The target is dynein light chain from Spirotrichea: MSSSDEEVKEIPLPKNRIRFSDMPKHFQDKAIRLIESASQKHKLDKDLATDIKLTLDKDPILADECGGWHVIVGKSFASAITYQTKAVLFFDLLEGTNKTFLIFKTQ

The starting binder is a nanobody, numbered sequentially along its chain: QVQLQESGGGLVQAGGSLRLSCVASGRISSNFIMVWFRQAPGKERKFVAAITKEYITYAESVKGRFTISRDNAKNTVHLQMNSLKPEDTAVYYCHSEDLSILEQYWGKGTQVTVSS

This is the structural model for those sequences.
Amino acid sequence: MSSSDEEVKEIPLPKNRIRFSDMPKHFQDKAIRLIESASQKHKLDKDLATDIKLTLDKDPILADECGGWHVIVGKSFASAITYQTKAVLFFDLLEGTNKTFLIFKTQ
Amino acid sequence: QVQLQESGGGLVQAGGSLRLSCVASGRISSNFIMVWFRQAPGKERKFVAAITKEYITYAESVKGRFTISRDNAKNTVHLQMNSLKPEDTAVYYCHSEDLSILEQYWGKGTQVTVSS
Repeated sequence: MSSSDEEVKEIPLPKNRIRFSDMPKHFQDKAIRLIESASQKHKLDKDLATDIKLTLDKDPILADECGGWHVIVGKSFASAITYQTKAVLFFDLLEGTNKTFLIFKTQ
Repeated sequence: QVQLQESGGGLVQAGGSLRLSCVASGRISSNFIMVWFRQAPGKERKFVAAITKEYITYAESVKGRFTISRDNAKNTVHLQMNSLKPEDTAVYYCHSEDLSILEQYWGKGTQVTVSS
């Protein structure tokens, strides 16, 4: 943005480390911001995972016709999954409690 | 503060085409995304298409028939709708998000009616 009026300040992307993602960058960044916001509200991983799923399923640009996000939160886990292309993000949030997140859609 | 204005809706026979426009007024950042949604009578608002400076995506039900495009000089986004079907009948809404400041904007909508 090259506006001559710079009254609005950008909010920085939370510190993170991508383990794997095939999401378009803009959507990946939005998901990370939403996940960080949810992390501020919840101490239990089950509540955090639930809030993230509900938030993603209702988001104007991250939801699709069916919703359909699945969310795993934790410190150490393995997975073997089949997922919809352009709809997987596996990353560490490097702020707060330093948790690992896997989100994905299935058909 | 961004304001969105849709235009180009109307009545068309099945198989026809319409071109919707959405003009954004106000300050737009580089993290700006433009999205088209539609809401059929008695149904929830549904995603149709989105465009950023780097990426375009479509709902499965409109792929191959609809094309989203952007005119940065006029801060305008277009939705070219071809091969229209009666199930495309809806109010089409322009939606904008600026993820760098976490702001969202909605237009008032434009009616598209596809007769058989």

Every structure and outcome here is a model's prediction, not a laboratory measurement.

The first trial makes Ala59→Gly/Glu97→Arg in the binder, and the predicted consequence is weaker binding. Glu97, in CDR3, forms a salt bridge with target Lys30, while Ala59, in CDR2, only grazes target Glu65. The variant has no reliable pose. Arginine facing a lysine is the natural suspect, though the glycine could contribute. The starting design remains the incumbent, the best so far.

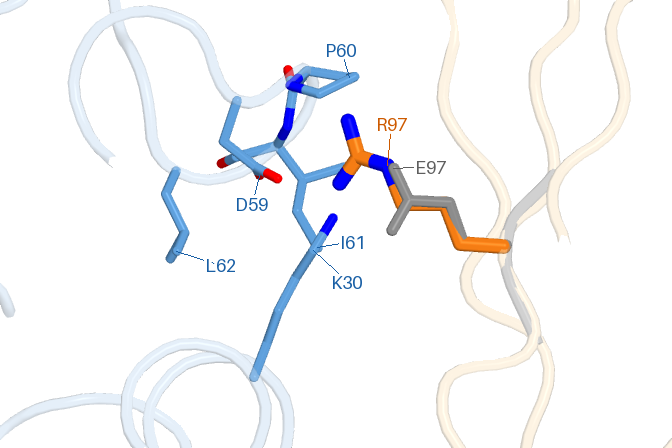
Glu97→Arg laid onto the earlier pose near target Lys30, Asp59 and Ile61, with the old side chain gray, the new one orange and target residues blue. In every panel, a dashed line is a polar contact in that particular model; only those that persist from model to model count as bonds in the text.

By the model's reckoning, Glu97→Asp gives a weaker binder than the incumbent. The charge is kept, yet the model cannot place the variant with confidence. In this setting the shorter side chain may struggle to reach target Lys30 and Ile61.

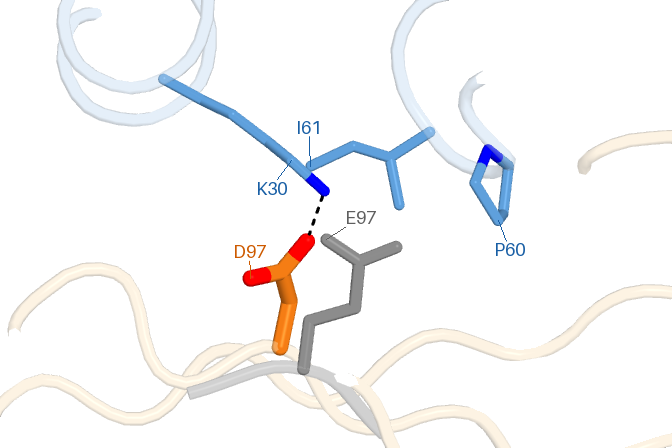
Glu97→Asp with target Lys30, Pro60 and Ile61.

With Gln104→Asp, the binder compares favorably in the computation and becomes the incumbent. Gln104, in CDR3, only brushes target Lys30 and Pro60, and the aspartate has no persistent contact. The benefit looks indirect: binder Glu97 gains a hydrogen bond to target His26 and packing against Lys30, and binder Leu99 now meets target Asp29.

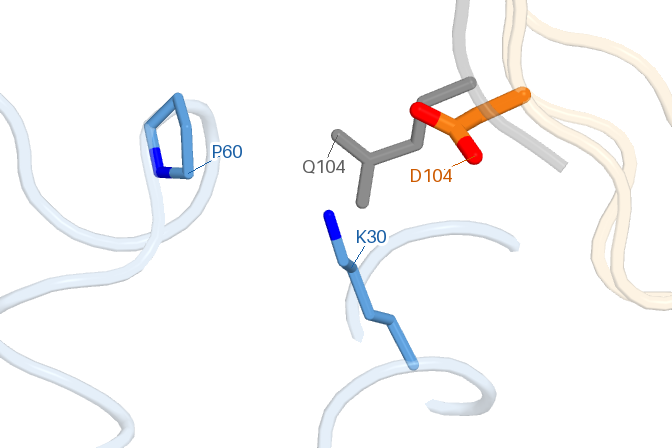
Gln104→Asp with target Lys30 and Pro60.

Next comes Thr52→Ser/Tyr55→Glu, which is predicted to outperform the incumbent and is carried forward. In CDR2, Thr52 makes only glancing contact with target His26, whereas Ser52 packs against it and forms a hydrogen bond. Tyr55 rests on target Pro24; Glu55 lies along Pro24, Lys25 and His26 and hydrogen-bonds to the backbone of the latter two. They begin a helix, where exposed amides suit a carboxylate. The pose shifts, bringing framework Phe47 onto target Phe27 and Asp64 at the cost of some other contacts to His26 and Phe27. Neither replacement can be credited alone.

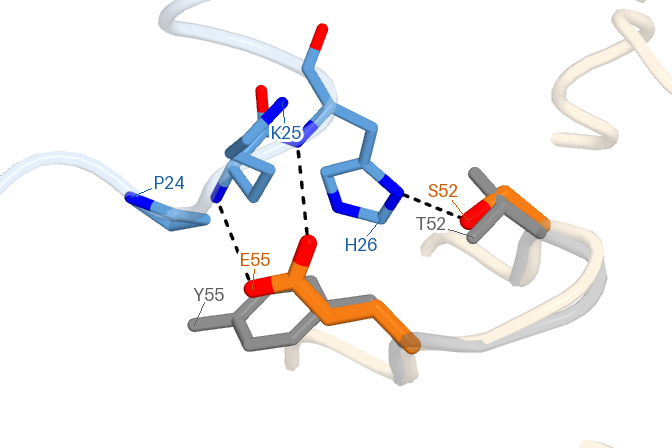
Tyr55→Glu and Thr52→Ser with target Pro24, Lys25 and His26, the old binder laid onto the new pose.

All told, the Ser52→Phe/Ser100→Asn variant is expected to bind much more weakly. Phe52 still packs on target His26 but cannot supply the serine's hydrogen bond. In CDR3, position 100 trades contact with target Glu10 for packing on Ile11 and a hydrogen bond to Arg33. Binder Phe47 also loses its backbone hydrogen bond to target Asp64, and the new contacts apparently do not compensate.

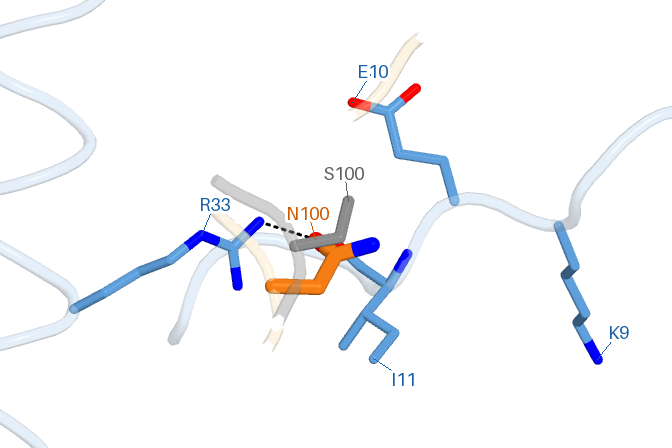
Ser100→Asn with target Glu10, Ile11 and Arg33.

After Glu55→Asp/Leu99→Asn/Ser100→Lys, the binder is predicted to bind far more loosely, and no dependable pose emerges. Asp55 may be too short to reach the backbone of target Lys25 and His26, and Asn99 removes a hydrophobic side chain from target Lys30. Lys100 adds a positive charge where serine touches target Glu10. Their effects cannot be separated.

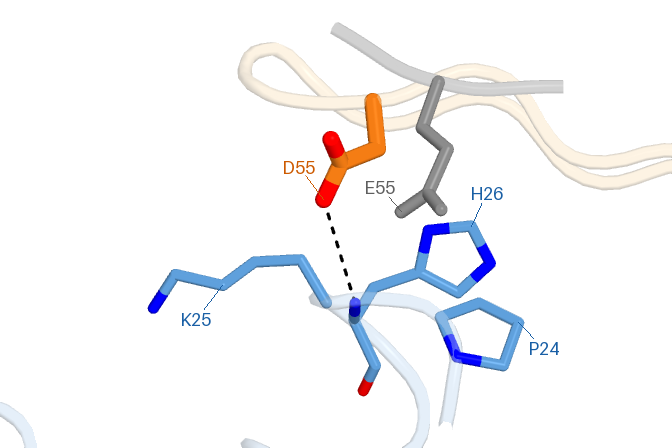
Glu55→Asp with target Pro24, Lys25 and His26.

The modelled consequence of Ser30→Ala/Ile33→Tyr/Ala59→Phe is sharply weakened binding. In CDR1, Tyr33 reaches target Phe27 as well as the His26 that isoleucine touches, while Ala30 and Phe59 hold no steady contact. The pose moves, separating binder Phe47 from target Asp64 and binder Ala50 from target Phe27. Added bulk may be displacing contacts that matter more than those it makes.

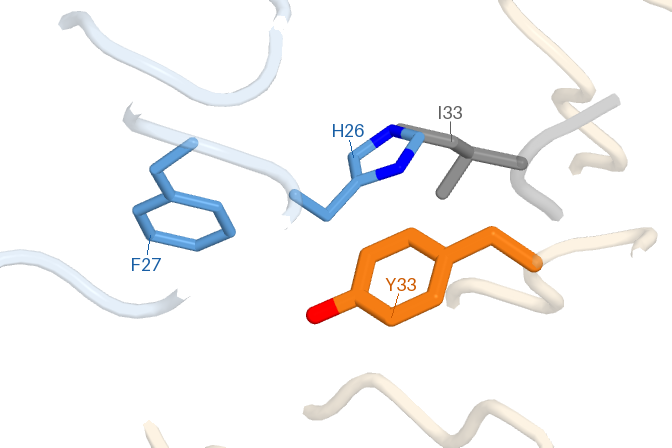
Ile33→Tyr with target His26 and Phe27.

The model rates Leu99→Arg a much weaker binder than the incumbent. Leu99 packs on target Lys30, and its backbone hydrogen-bonds to Arg33. Arginine leaves this basic patch for a salt bridge with target Glu10 and a backbone hydrogen bond with Ile11. The pose shifts, and binder Ser52 loses target His26 altogether. A new salt bridge seems poor compensation for disturbing the grip on the helix.

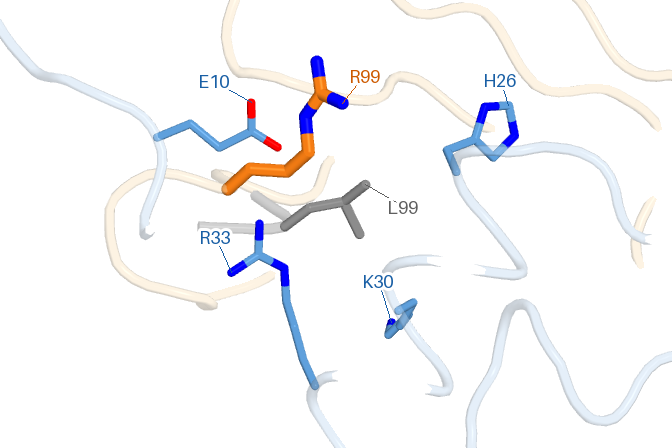
Leu99→Arg with target Glu10, His26, Lys30 and Arg33.

Computationally, Ser52→His/Lys53→Arg/Leu99→Tyr compares very unfavorably with the incumbent. No pose is convincing, so the cause is uncertain. Lys53, in CDR2, has no stable contact to lose, which directs suspicion toward the rings introduced at 52, beside target His26, and at 99, beside target Lys30.

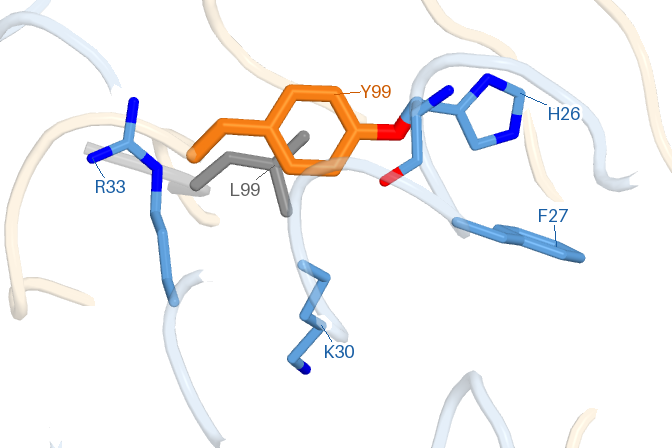
Leu99→Tyr with target His26, Phe27, Lys30 and Arg33.

Ser52→Tyr/Lys53→Arg/Glu55→Tyr falls far short of the incumbent in predicted binding, again without a trustworthy pose. Restoring Tyr55 removes the carboxylate that bonds to the backbone of target Lys25 and His26, and a second tyrosine at 52 plausibly crowds the same spot.

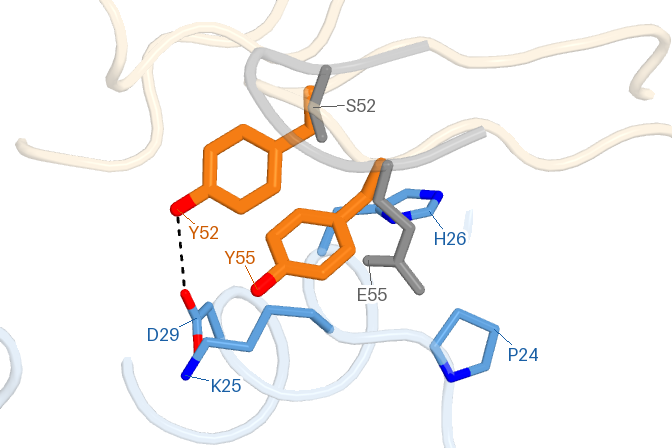
Glu55→Tyr and Ser52→Tyr with target Pro24, Lys25 and His26.

Overall, Glu55→Tyr/Thr57→Phe/Glu97→Gln is expected to bind much more weakly. The model finds no settled arrangement, and any of the replacements could be responsible. Besides losing the Glu55 carboxylate, the binder gives up the hydroxyl of Thr57, a CDR2 residue that hydrogen-bonds to target His26, and the charge that pairs with target Lys30.

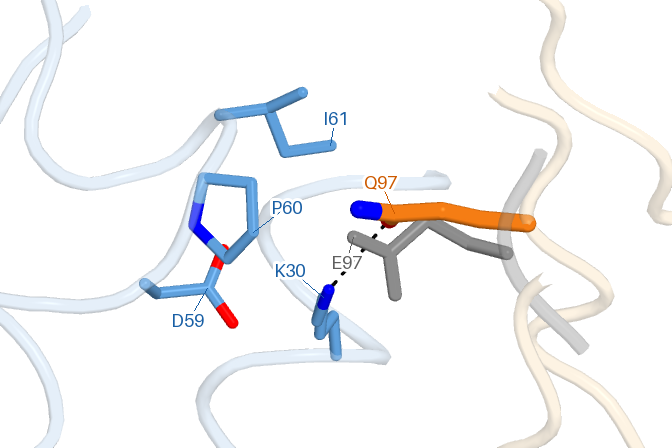
Glu97→Gln with target Lys30, Asp59 and Ile61.

After Glu97→Asp, now tried on the current incumbent, the binder likely binds tighter in the model, and the replacement is kept. Asp97 preserves the salt bridge to target Lys30 and the packing on Lys30 and Ile61, and still sits near the like charge of target Asp59. Binder Ile33 gains target Ile61, while binder Ser100 loses target Glu10. These small differences hardly explain the gain. The same replacement hurt the starting design, so its value appears to depend on the intervening changes at 52, 55 and 104, perhaps through the shifted pose.

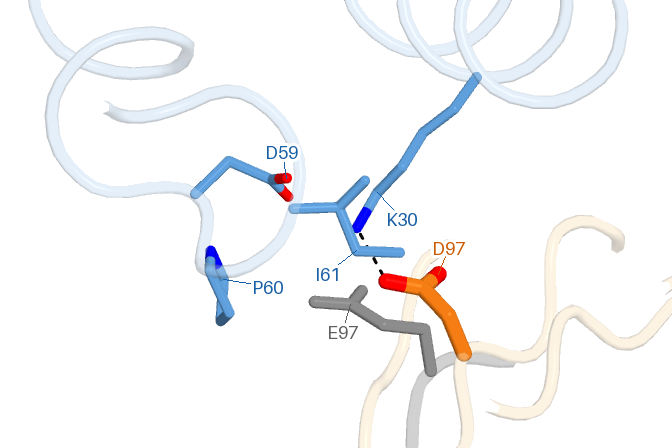
Glu97→Asp with target Lys30, Asp59 and Ile61.

For Leu99→Asp/Asp104→Glu, the predicted consequence is greatly weakened binding. Asp99 touches target Lys30 and Arg33 as leucine does, but forms no salt bridge with either, and Glu104 still only skims target Pro60. Binder Ile33 loses target Ile61. The contacts say little, but the long aliphatic stems of lysine and arginine may be better served here by a hydrophobic partner than by an opposite charge.

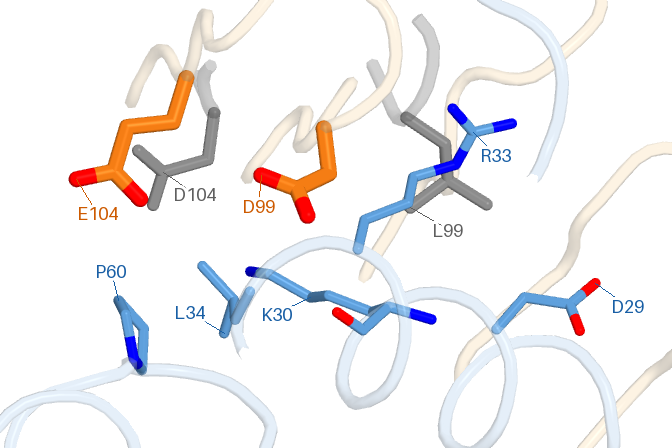
Leu99→Asp and Asp104→Glu with target Lys30, Arg33 and Pro60.

By the model's estimate, Phe32→Thr/Lys53→Glu/Ser100→Asp is a stronger binder, and it becomes the incumbent. Positions 32 and 53 make no lasting target contact before or after. Ser100 touches only target Ile11, whereas Asp100 packs on Glu10 and Ile11 and hydrogen-bonds to the Ile11 backbone. That bond is an appealing explanation, despite the neighboring acid, but the other replacements could act through loop shape or overall charge.

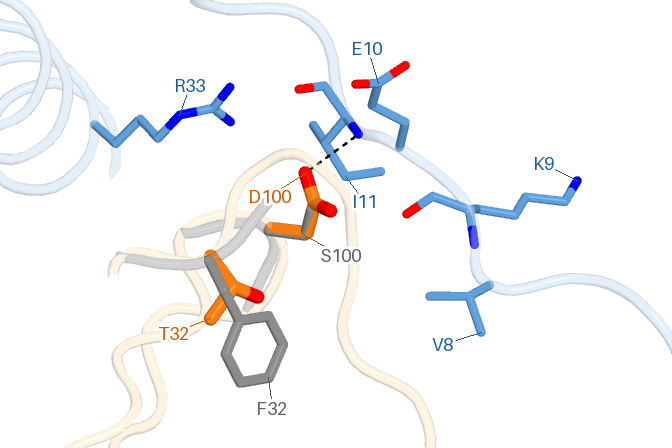
Ser100→Asp and Phe32→Thr with target Glu10, Ile11 and Arg33.

On its own, Ser52→Phe compares very poorly with the incumbent in the computation. The ring keeps contact with target His26 but forfeits the hydrogen bond. Binder Thr57 also loses its hold on target Pro24 and His26, and binder Ser30 its bond to target Glu10, although Glu55 gains a bond to His26. This isolated replacement supports the inference that position 52 needs something small and polar.

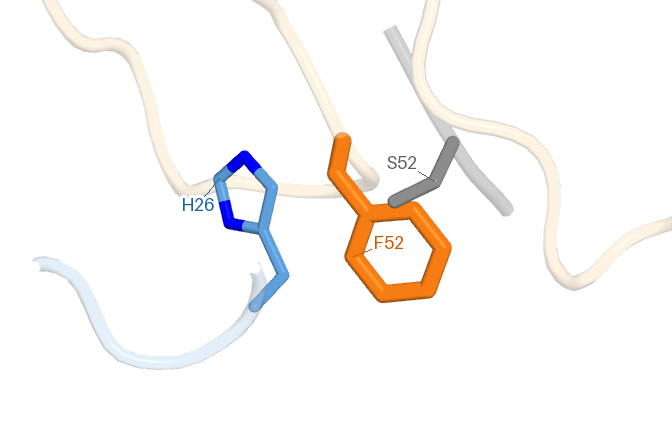
Ser52→Phe with target His26.

Glu55→Tyr/Leu102→Tyr/Asp104→Trp is predicted to underperform the incumbent by a wide margin, and its pose is unresolved. It removes the Glu55 hydrogen bonds, enlarges the CDR3 leucine lying on target Arg33 and Leu34, and puts a large ring near target Pro60. The blame cannot be apportioned.

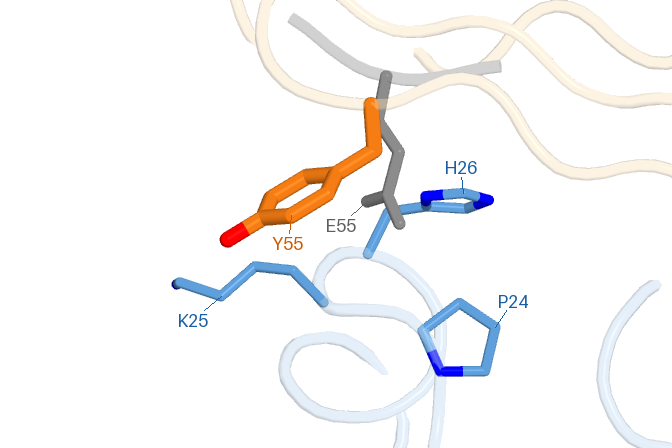
Glu55→Tyr with target Pro24, Lys25 and His26.

The best design therefore carries Phe32→Thr/Thr52→Ser/Lys53→Glu/Tyr55→Glu/Glu97→Asp/Ser100→Asp/Gln104→Asp. It has a confidently modelled interface and is predicted to bind far better than the starting design: QVQLQESGGGLVQAGGSLRLSCVASGRISSNTIMVWFRQAPGKERKFVAAISEEEITYAESVKGRFTISRDNAKNTVHLQMNSLKPEDTAVYYCHSDDLDILEDYWGKGTQVTVSS

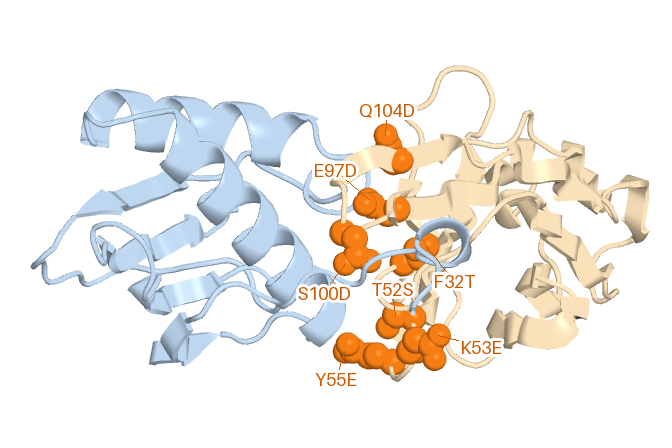
The whole final complex, with the target pale blue, the binder pale orange and the side chains that differ from the start as orange spheres.

The predictions favor a binder that meets the start of the target's helix, Pro24 to Phe27, with polar CDR2 side chains: a small hydroxyl at 52, glutamate at 55 for the exposed backbone, and threonine at 57. Further along that helix they favor an acid at 97 for target Lys30, aspartate in the final setting, and leucines at 99 and 102 against target Lys30, Arg33 and Leu34. Aspartate suits 100, at the backbone of target Ile11, and 104, where it seems to help indirectly. Binder Val35, Phe37, His95 and Trp106 cover target Pro60 and Ile61, and binder Phe47 covers target Phe27 and Asp64, though none of these binder positions is varied.

The clearest things to avoid are phenylalanine at 52 and arginine at 99, each very costly alone in the model. With less certainty, because the evidence comes from combined replacements, the predictions also disfavor other rings at 52, any departure from Glu55 or Leu99, and loss of the negative charge at 97.